# Exploring a nanobody interface on the flavin reductase RutF

A proline stands among charged residues in a surface loop of RutF, a flavin reductase family NADH-FMN oxidoreductase from Pseudomonadota. Its ring, a neighbouring loop and nearby helices form the site approached by a 113-residue nanobody. All structures and binding effects described here are computed predictions, and none has been measured.

Target sequence: MPPKLTVVLDKATSTRALVEGSGTFVIQVPTAAQLHLTHAVGTRSLADEPDKLARAGVELFAREGHDLPFVAGCSAWLACRLIPEPHNQNTYDLFIGEVVAAWADTRVFSDGHWHFENADPSLRSLHYIAGGQFYAIGESLTV

Starting nanobody: QVQLQESGGGLVQAGGSLRLSCAASGNTLLLFYMGWYRQAPGKEREFVAAILRSGYALYADSVKGRFTISRDNAKNTVYLQMNSLKPEDTAVYYCASLATGYWGQGTQVTVSS

Folding the sequences together gives this model.
């Protein structure tokens, strides 16, 4: 069974309109080095500031078979096809994606496992809290 | 490096139609989202329409039903068909590559009452 994920997309965003219309999106997992980019994308709309994000040093690239912009420097990318669920989308702003392709940066992912502890700390994933505050992913723990 | 050149602007009476074109050159692999913005004198630039390479289109509420965006991927050209024009549509219209931040020089559209 293909992997699935969920995202919440506010009704007023350009991103939601694009996802509903195209039926595709890419989850892009930023690194700590991309802290300012991550914040800027999260506070801006496509309609308001399409060129300011590019001017902030964001490099985009294309992948064959996927007509979506990919952000260089991420630790992972998940290309998704939307699974339509109108009740979830209309009532809860909740969208279900089926992962149709995935890529990861080999500096932090190899042999089916994440290895952030052995890489430069700037490659660690981010967890957003609020008000511009983030935490980077911590140490690996095993049961 | 993408270059964008608009054409097709001009003077038209209210209720009329006009078709704008935007020719793109350079690294056209990066033309994921193409769009049109407009700026009237003394106002901020505002979103008009955008189109994905697939042909899916998005419009500002003020132009829905009157404007149609389209693209010809083989020619790397984007079009804006403007029908039922109003004096409020008077502006300089800019073609843009939204994700990459490239802009054209603009073309003037003037709608007389």
């Amino acid at each position: 069974m293909p992997p699935k994920l969920t995202v919440v997309l506010d009704k007023a965003t350009s991103t939601r309109a694009l996802v509903e219309g195209s039926g595709t999106f890419v989850i892009q997992v930023p690194t700590a080095a991309q802290l300012h980019l991550t914040h800027a994308v999260g506070t801006r709309s496509l309609a308001d500031e399409p060129d300011k994000l590019a001017r902030a040093g964001v490099e985009l690239f294309a992948r064959e078979g996927h007509d979506l912009p990919f952000v260089a420097g991420c630790s992972a990318w998940l290309a998704c096809r939307l699974i339509p669920e109108p009740h979830n989308q209309n009532t809860y702003d909740l969208f279900i994606g089926e992962v149709v392709a995935a890529w990861a940066d080999t500096r932090v992912f190899s042999d089916g496992h994440w290895h952030f502890e052995n890489a430069d700390p700037s490659l660690r994933s981010l967890h957003y809290i609020a008000g511009g505050q983030f935490y980077a992913i911590g140490e690996s723990l095993t049961v | 490096q993408v270059q964008l050149q608009e054409s097709g602007g001009g003077l038209v009476q209210a209720g009329g139609s006009l078709r704008l074109s935007c020719a793109a050159s350079g690294n056209t692999l990066l033309l994921f989202y193409m769009g049109w913005y407009r700026q009237a004198p003394g106002k901020e630039r505002e979103f008009v329409a955008a189109i994905l390479r697939s042909g899916y289109a998005l419009y500002a509420d003020s132009v829905k039903g009157r404007f149609t965006i389209s693209r010809d991927n083989a020619k790397n050209t984007v079009y804006l068909q403007m029908n039922s024009l109003k004096p409020e549509d008077t502006a300089v219209y800019y073609c843009a590559s939204l994700a990459t931040g490239y802009w054209g020089q603009g073309t003037q559209v003037t709608v007389s009452s």

Residues are numbered sequentially along each chain, without an antibody numbering scheme. That proline is the target's Pro50, and the binder meets it with Leu98 of CDR3 and the framework residues Tyr37 and Trp103. CDR1 lies against the target loop containing Ala62, Leu68 and Pro69, while CDR2 reaches the helix running through Leu18 and Ser22.

Every change is made in the binder. Each candidate is built from the running best, initially the starting nanobody, and compared with it.

## Y33T

The binder's Tyr33, in CDR1, rests against the target's Pro69. How does Y33T alter the way the binder recognises the target?

Predicted recognition worsens sharply, and the change is dropped. The candidate has no reliable placement on the target, so its contacts are unknown. Threonine may be too short and polar to cover the hydrophobic surface here.

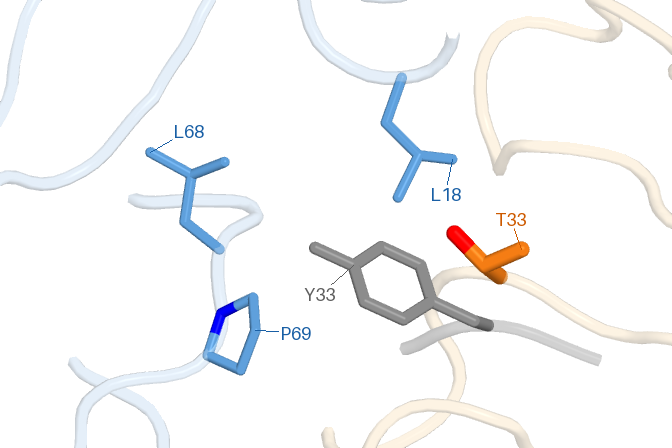
Y33T beside the target's Leu18, Leu68 and Pro69, with the old side chain in gray, the new one in orange and target residues in blue. In every panel, a dashed line is a polar contact in that particular model; the text counts only contacts that most of the models share.

## F32Y and Y33L

Next door, the binder's Phe32 nestles against the target's Ala62, Leu68 and Pro69, sharing the proline with Tyr33. After F32Y and Y33L, does the binder attach better than before?

No, it is predicted to attach less well, and its position becomes uncertain. An added hydroxyl could be awkward among nonpolar neighbours, but this pair cannot tell us which change is responsible.

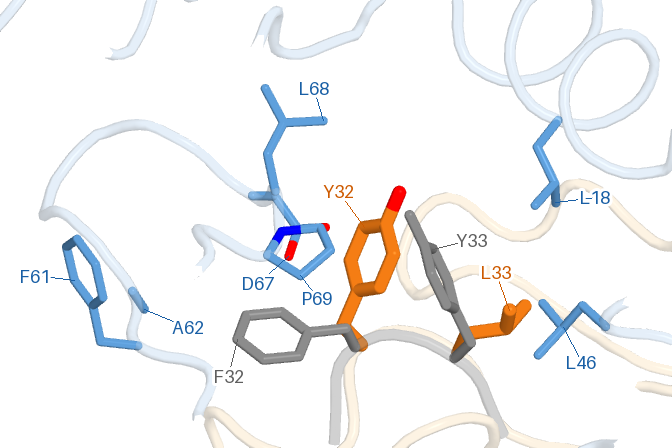
F32Y and Y33L near the target's Leu18, Ala62, Leu68 and Pro69.

## L30F, F32L and R53Q

In CDR1, Leu30 grazes the target's Leu60 and Phe61, and Phe32 covers the adjoining loop. In CDR2, Arg53 forms a salt bridge with the target's Asp67. With L30F, F32L and R53Q, would the complex be more or less stable?

Much less stable, by prediction, with no clear binding arrangement. Glutamine lacks arginine's charge and both hydrophobic side chains change shape, so several causes are possible.

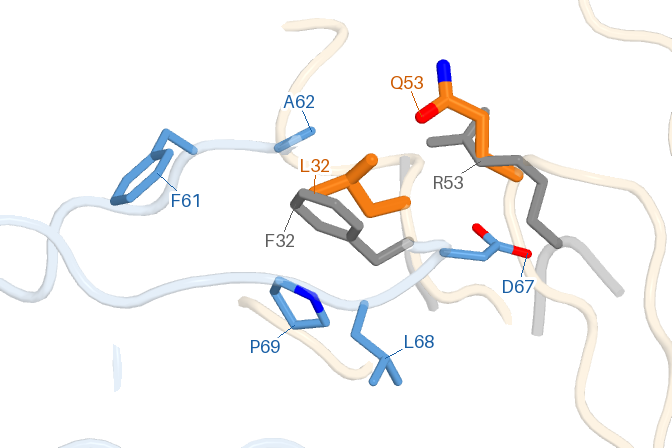
F32L and R53Q with the target's Ala62, Asp67, Leu68 and Pro69.

## L30R, A57P and T100S

The binder's Leu30 and its CDR3 residue Thr100 both brush the target's Leu60, with Thr100 also near Ala54. Ala57 of CDR2 makes no lasting contact. Do L30R, A57P and T100S improve complementarity?

No, predicted binding worsens greatly, and the nanobody cannot be placed with confidence. Arginine brings charge to a nonpolar patch, proline restricts the backbone and serine gives up a methyl group. Any of these might contribute.

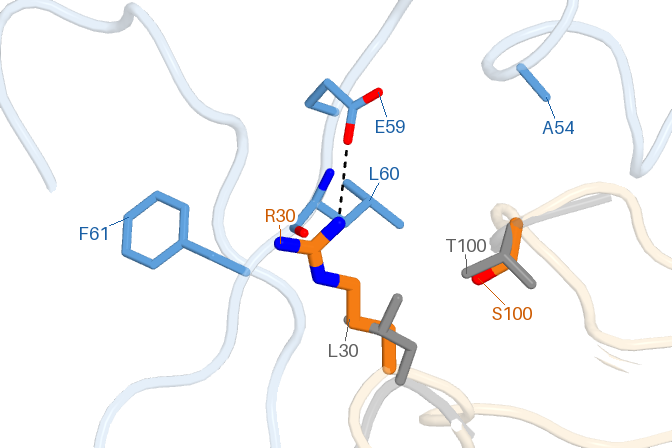
L30R and T100S near the target's Ala54, Leu60 and Phe61.

## L30K

Here Leu30, with its light touch on the target's Leu60 and Phe61, changes alone. What does L30K do to recognition?

Recognition is predicted to worsen, and no dependable geometry emerges. Lysine's charged tip probably suits these hydrophobic neighbours poorly. Even a residue with little contact can be sensitive to replacement.

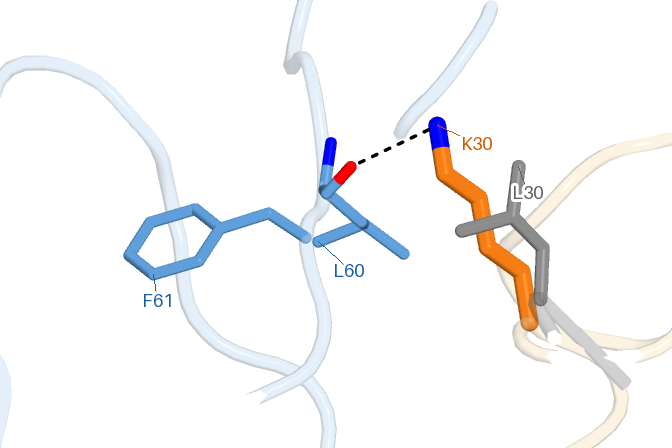
L30K beside the target's Leu60 and Phe61.

## F32Y, R53K and Y56H

The binder's Phe32 lies against the target's Pro69 loop, Arg53 pairs with Asp67, and Tyr56 of CDR2 covers Gly21. Does the binder attach better after F32Y, R53K and Y56H?

No, predicted attachment is far weaker, with the orientation unresolved. Each substitution keeps a ring or a charge, yet alters reach or hydrogen bonding. Their separate effects remain unknown.

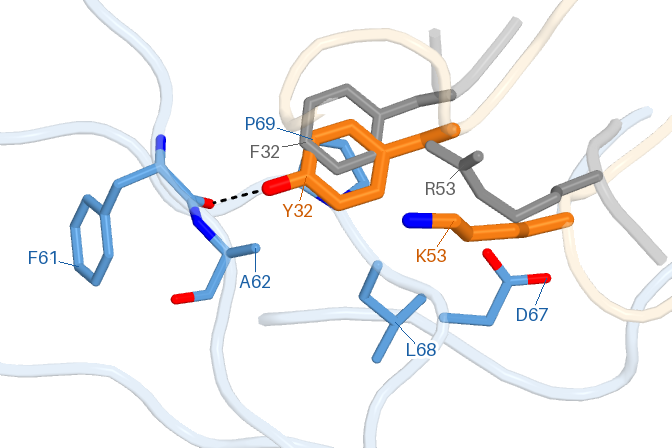
F32Y and R53K facing the target's Ala62, Asp67, Leu68 and Pro69.

## L30Y and Y56L

Leu30 skims the target's Leu60 and Phe61, while Tyr56 lies over the helix at Gly21. Would L30Y and Y56L make the complex more or less stable?

The modelled complex is much less stable and has no trustworthy structure. One position gains a ring as the other loses one, and either could disturb the fit.

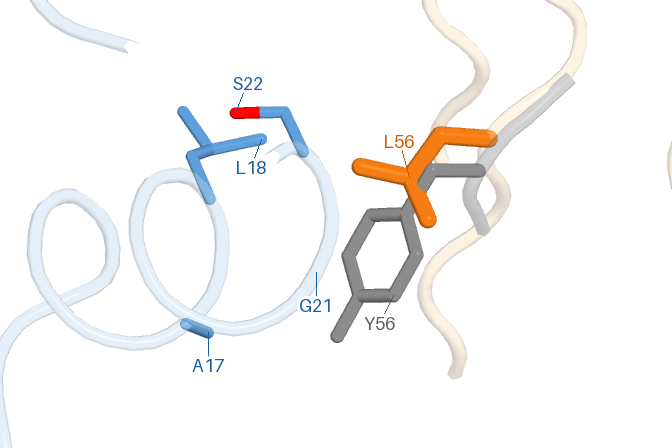
Y56L against the target's Ala17, Leu18, Gly21 and Ser22.

## L30F

Phenylalanine is nonpolar like the binder's Leu30, which sits at the edge of the target's Leu60 and Phe61. Does L30F alone improve complementarity?

No, predicted binding falls steeply, leaving no contacts that can be trusted. Together with the lysine result, this suggests that the position needs both hydrophobicity and a size or shape close to leucine's.

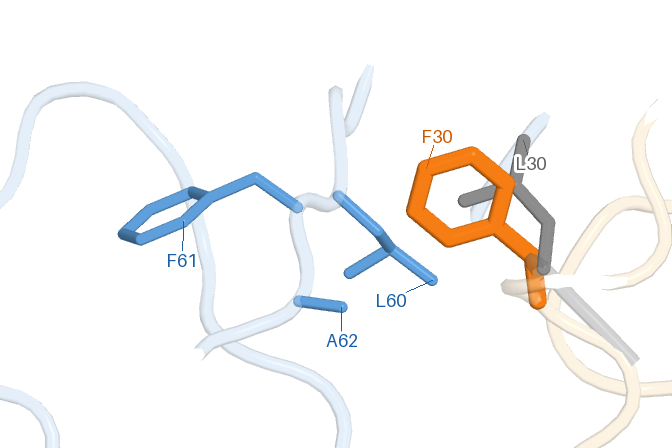
L30F near the target's Leu60, Phe61 and Ala62.

## F32Y and R53P

Phe32 and Arg53 hold the same target loop, one through nonpolar contact and the other through its salt bridge to Asp67. How do F32Y and R53P affect recognition?

Computed recognition is far worse, and the binder finds no convincing position. Proline cannot form a salt bridge and may distort CDR2, although the accompanying tyrosine could also be at fault.

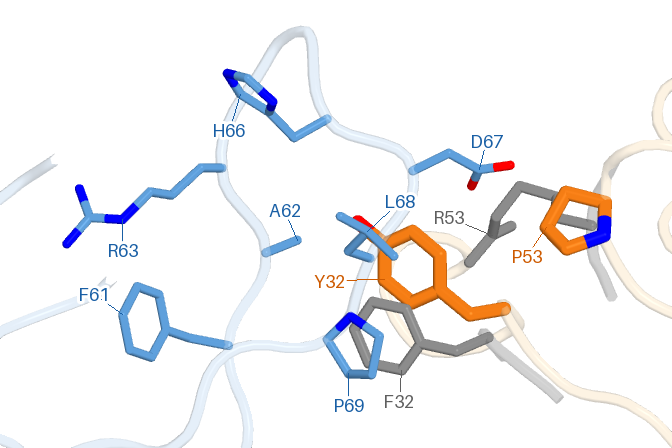
F32Y and R53P with the target's Ala62, His66, Asp67, Leu68 and Pro69.

## Y56L

The binder's Tyr56 covers the target's Gly21, where the absence of a side chain exposes the helix backbone. With only Y56L, does the binder attach better?

No, it is expected to attach less well, and its placement is doubtful. Leucine's forked end may sit poorly on this shallow surface, but there are no reliable contacts to check that idea against.

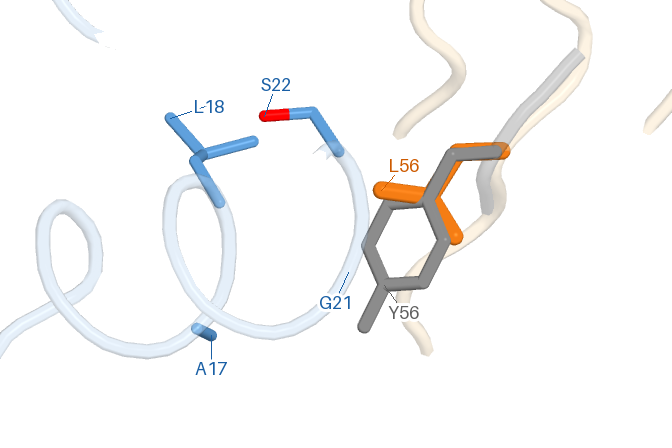
Y56L beside the target's Ala17, Gly21 and Ser22.

## F32L

Phe32 spans the target's Ala62, Leu68 and Pro69. If F32L alone went into the binder, would the complex be more or less stable?

Far less stable, according to the prediction, with no well-defined pose. Leucine remains hydrophobic, so the loss probably reflects the missing breadth and flatness of the ring.

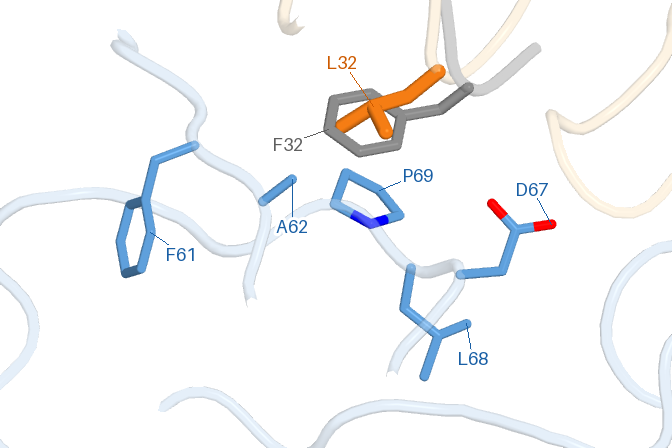
F32L among the target's Ala62, Leu68 and Pro69.

## L29T, Y33L and L98V

In CDR1, Leu29 just reaches the target's Ala62 and Tyr33 rests on Pro69. In CDR3, Leu98 meets Pro50. Do L29T, Y33L and L98V improve complementarity?

Yes, predicted binding improves, and this candidate becomes the running best. Thr29 keeps the faint contact with Ala62. Leu33 now meets the target's Leu18 instead of Pro69, Val98 touches Leu46 as well as Pro50, and the unchanged Phe32 adds contact with Asp67.

Smaller hydrophobic side chains may let the surfaces settle together, though no single change can take the credit. Y33L also appeared in a poorer candidate alongside F32Y, so its company seems to matter.

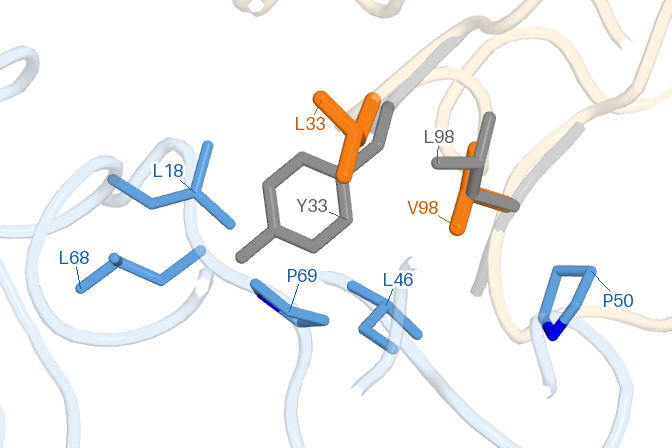
L98V and Y33L with the target's Leu18, Leu46, Pro50 and Pro69.

## Y56I

In the new running best, Tyr56 still lies over the target's Gly21. How does Y56I alter recognition?

Predicted recognition improves, and the change is carried forward. Ile56 keeps the Gly21 contact. Elsewhere, the binder's Leu30 settles against Phe61 and its Tyr37 against Ala47, while its Leu52 leaves Ser22.

These scattered shifts suggest a small reseating of the nanobody. Isoleucine branches nearer the backbone than leucine, which may help, but leucine was tried in a different background, so shape may not explain the whole difference.

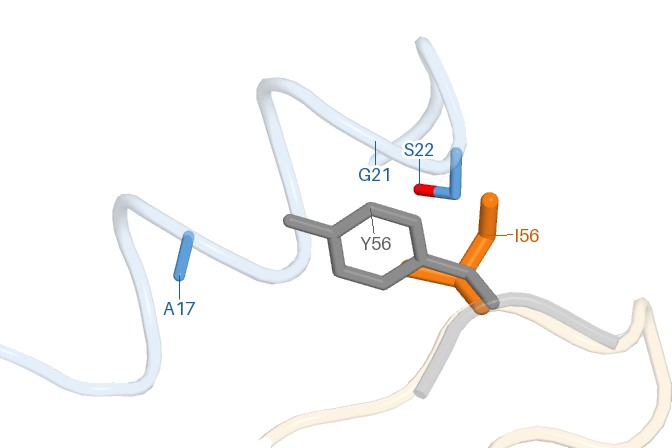
Y56I facing the target's Ala17, Gly21 and Ser22.

## F32I

The binder's Phe32 now contacts the target's Ala62, Asp67, Leu68 and Pro69. After F32I, does the binder attach better?

No, modelled attachment is much poorer, and phenylalanine stays. Ile32 retains Asp67, Leu68 and Pro69 but loses Ala62. The binder's Leu30 picks up Ala62 and Ile56 gains Ser22, while its Ala99 parts from the target's Leu53. Isoleucine seems unable to span the loop as the ring does, and the new contacts apparently do not compensate.

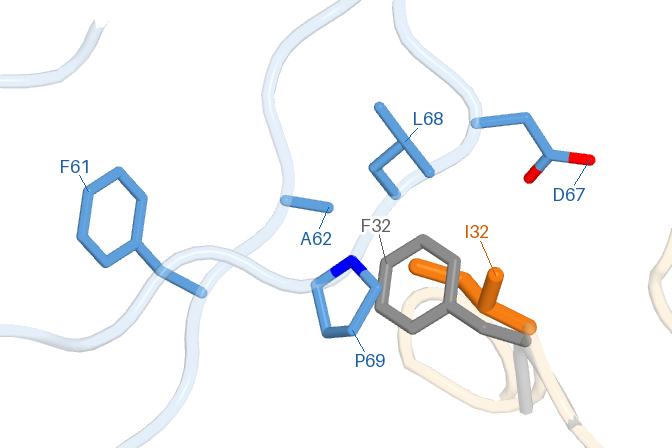
F32I with the target's Ala62, Asp67, Leu68 and Pro69.

## F32G

Glycine removes the side chain with which Phe32 bridges the target's Ala62 and Pro69. Would F32G leave the complex more or less stable?

Predicted stability drops greatly, and the binding geometry becomes unclear. The change probably leaves a gap and makes CDR1 more flexible.

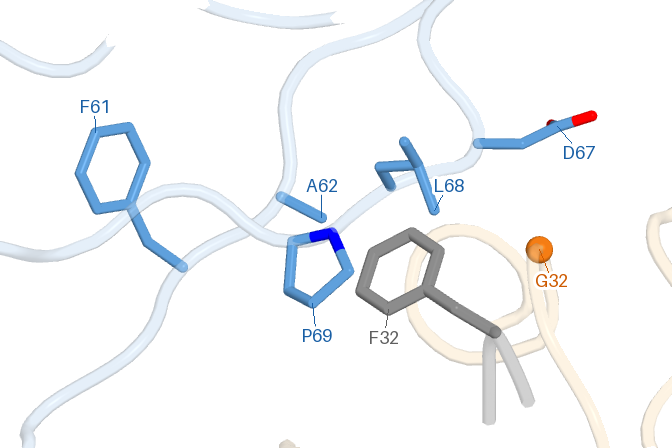
F32G near the target's Ala62, Asp67, Leu68 and Pro69.

## F32Y and R53Y

Both Phe32 and Arg53 touch the target's Asp67, the arginine through a salt bridge. Do F32Y and R53Y improve complementarity?

No, computed binding is far worse, with no credible placement. Losing the positive charge or accommodating the new hydroxyls could be costly. Every candidate containing F32Y has fared worse, but always with other changes present.

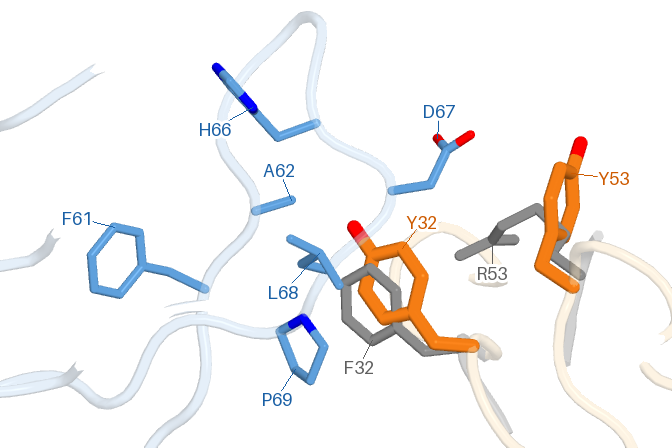
F32Y and R53Y beside the target's Ala62, His66, Asp67, Leu68 and Pro69.

## L58H, V98F and G101Y

Leu58 of CDR2 lies along the target's Ser14, Ala17 and Leu18. In CDR3, Val98 meets Leu46 and Pro50, and Gly101 grazes Asp51 and Ala54. How do L58H, V98F and G101Y alter recognition?

Predicted recognition deteriorates badly, and the contacts cannot be established. New rings may crowd the Pro50 region, or histidine may be too polar for the helix face.

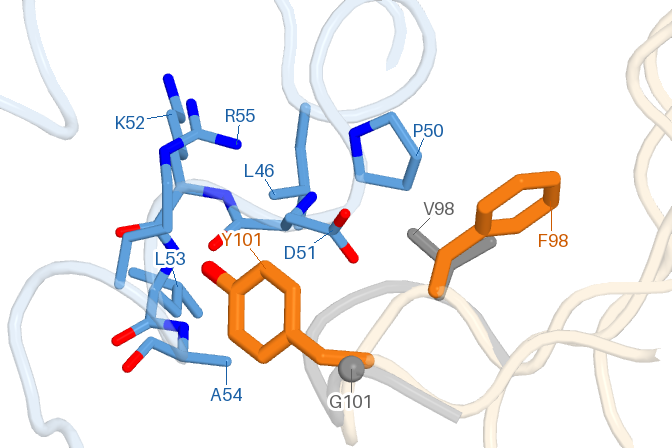
G101Y and V98F, laid onto the running best's pose, near the target's Leu46, Pro50, Asp51 and Ala54.

## I56A and T100V

The binder's Ile56 sits on the target's Gly21, while Thr100 lightly touches Pro50, Ala54 and Leu60. After I56A and T100V, does the binder attach better?

Yes, it is predicted to attach better, and both changes are kept. Ala56 contacts Gly21 and Ser22, and Val100 keeps the same light contacts as threonine. The binder's Leu52 gains Leu68, while Arg53 loses its salt bridge but still touches Asp67.

Alanine may allow a closer approach to the helix, and valine swaps a hydroxyl for a methyl in nonpolar surroundings. The benefit could come from either or both.

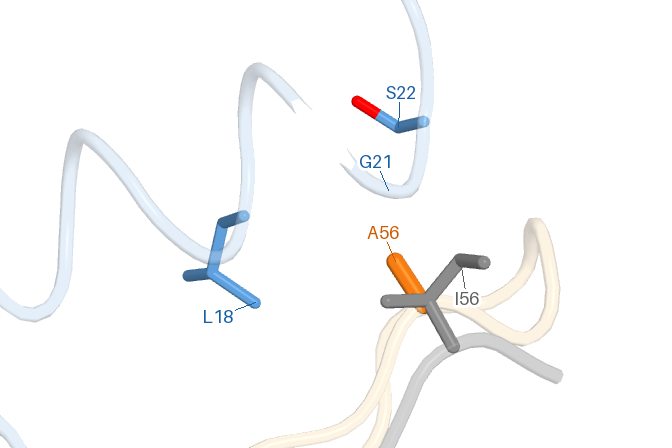
I56A beside the target's Leu18, Gly21 and Ser22.

## What this target wants from a binder

That last candidate is the best overall, carrying L29T, Y33L, Y56A, L98V and T100V relative to the start. Its predicted binding is far better than the starting nanobody's, though confidence in the modelled interface is only moderate.

Final nanobody: QVQLQESGGGLVQAGGSLRLSCAASGNTTLLFLMGWYRQAPGKEREFVAAILRSGAALYADSVKGRFTISRDNAKNTVYLQMNSLKPEDTAVYYCASVAVGYWGQGTQVTVSS

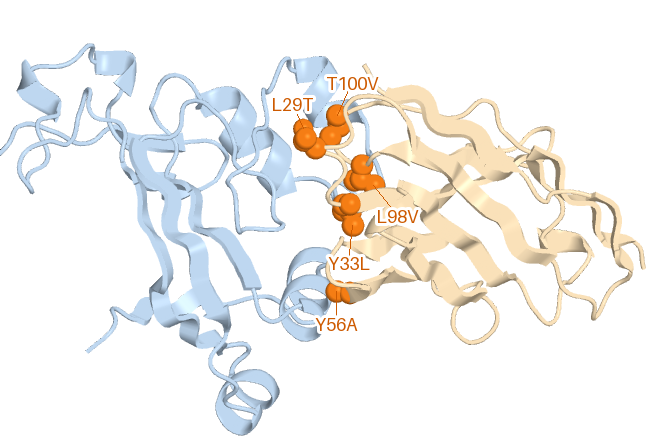
The whole final complex, with the target in pale blue, the binder in pale orange and the side chains that differ from the start as orange spheres.

The predictions most clearly favor phenylalanine at binder position 32, spread across the target's Ala62, Asp67, Leu68 and Pro69, and leucine at 30, against Leu60 and Phe61. Arg53 remains beside Asp67, but it was never changed alone, and the best design does without its salt bridge.

Along the target's helix, they favor aliphatic side chains: the binder's Leu33, Leu52 and Leu58 gather around Leu18, and isoleucine or alanine at 56 faces Gly21. Around the target's Pro50, they favor compact valines at 98 and 100, although each arrived with other changes.

The unchanged residues near that proline supply hydrogen bonds in the model. The binder's Tyr37 bonds to the backbone of Ala47, which its Phe47 also touches. Trp103 bonds to Asp51, and the backbone of Ala99 bonds to that of Pro50.

The predictions argue against leucine, isoleucine or glycine at 32, lysine or phenylalanine at 30, and threonine at 33. With less certainty, they also discourage tyrosine at 32, leucine at 56 and additional bulky rings in CDR3.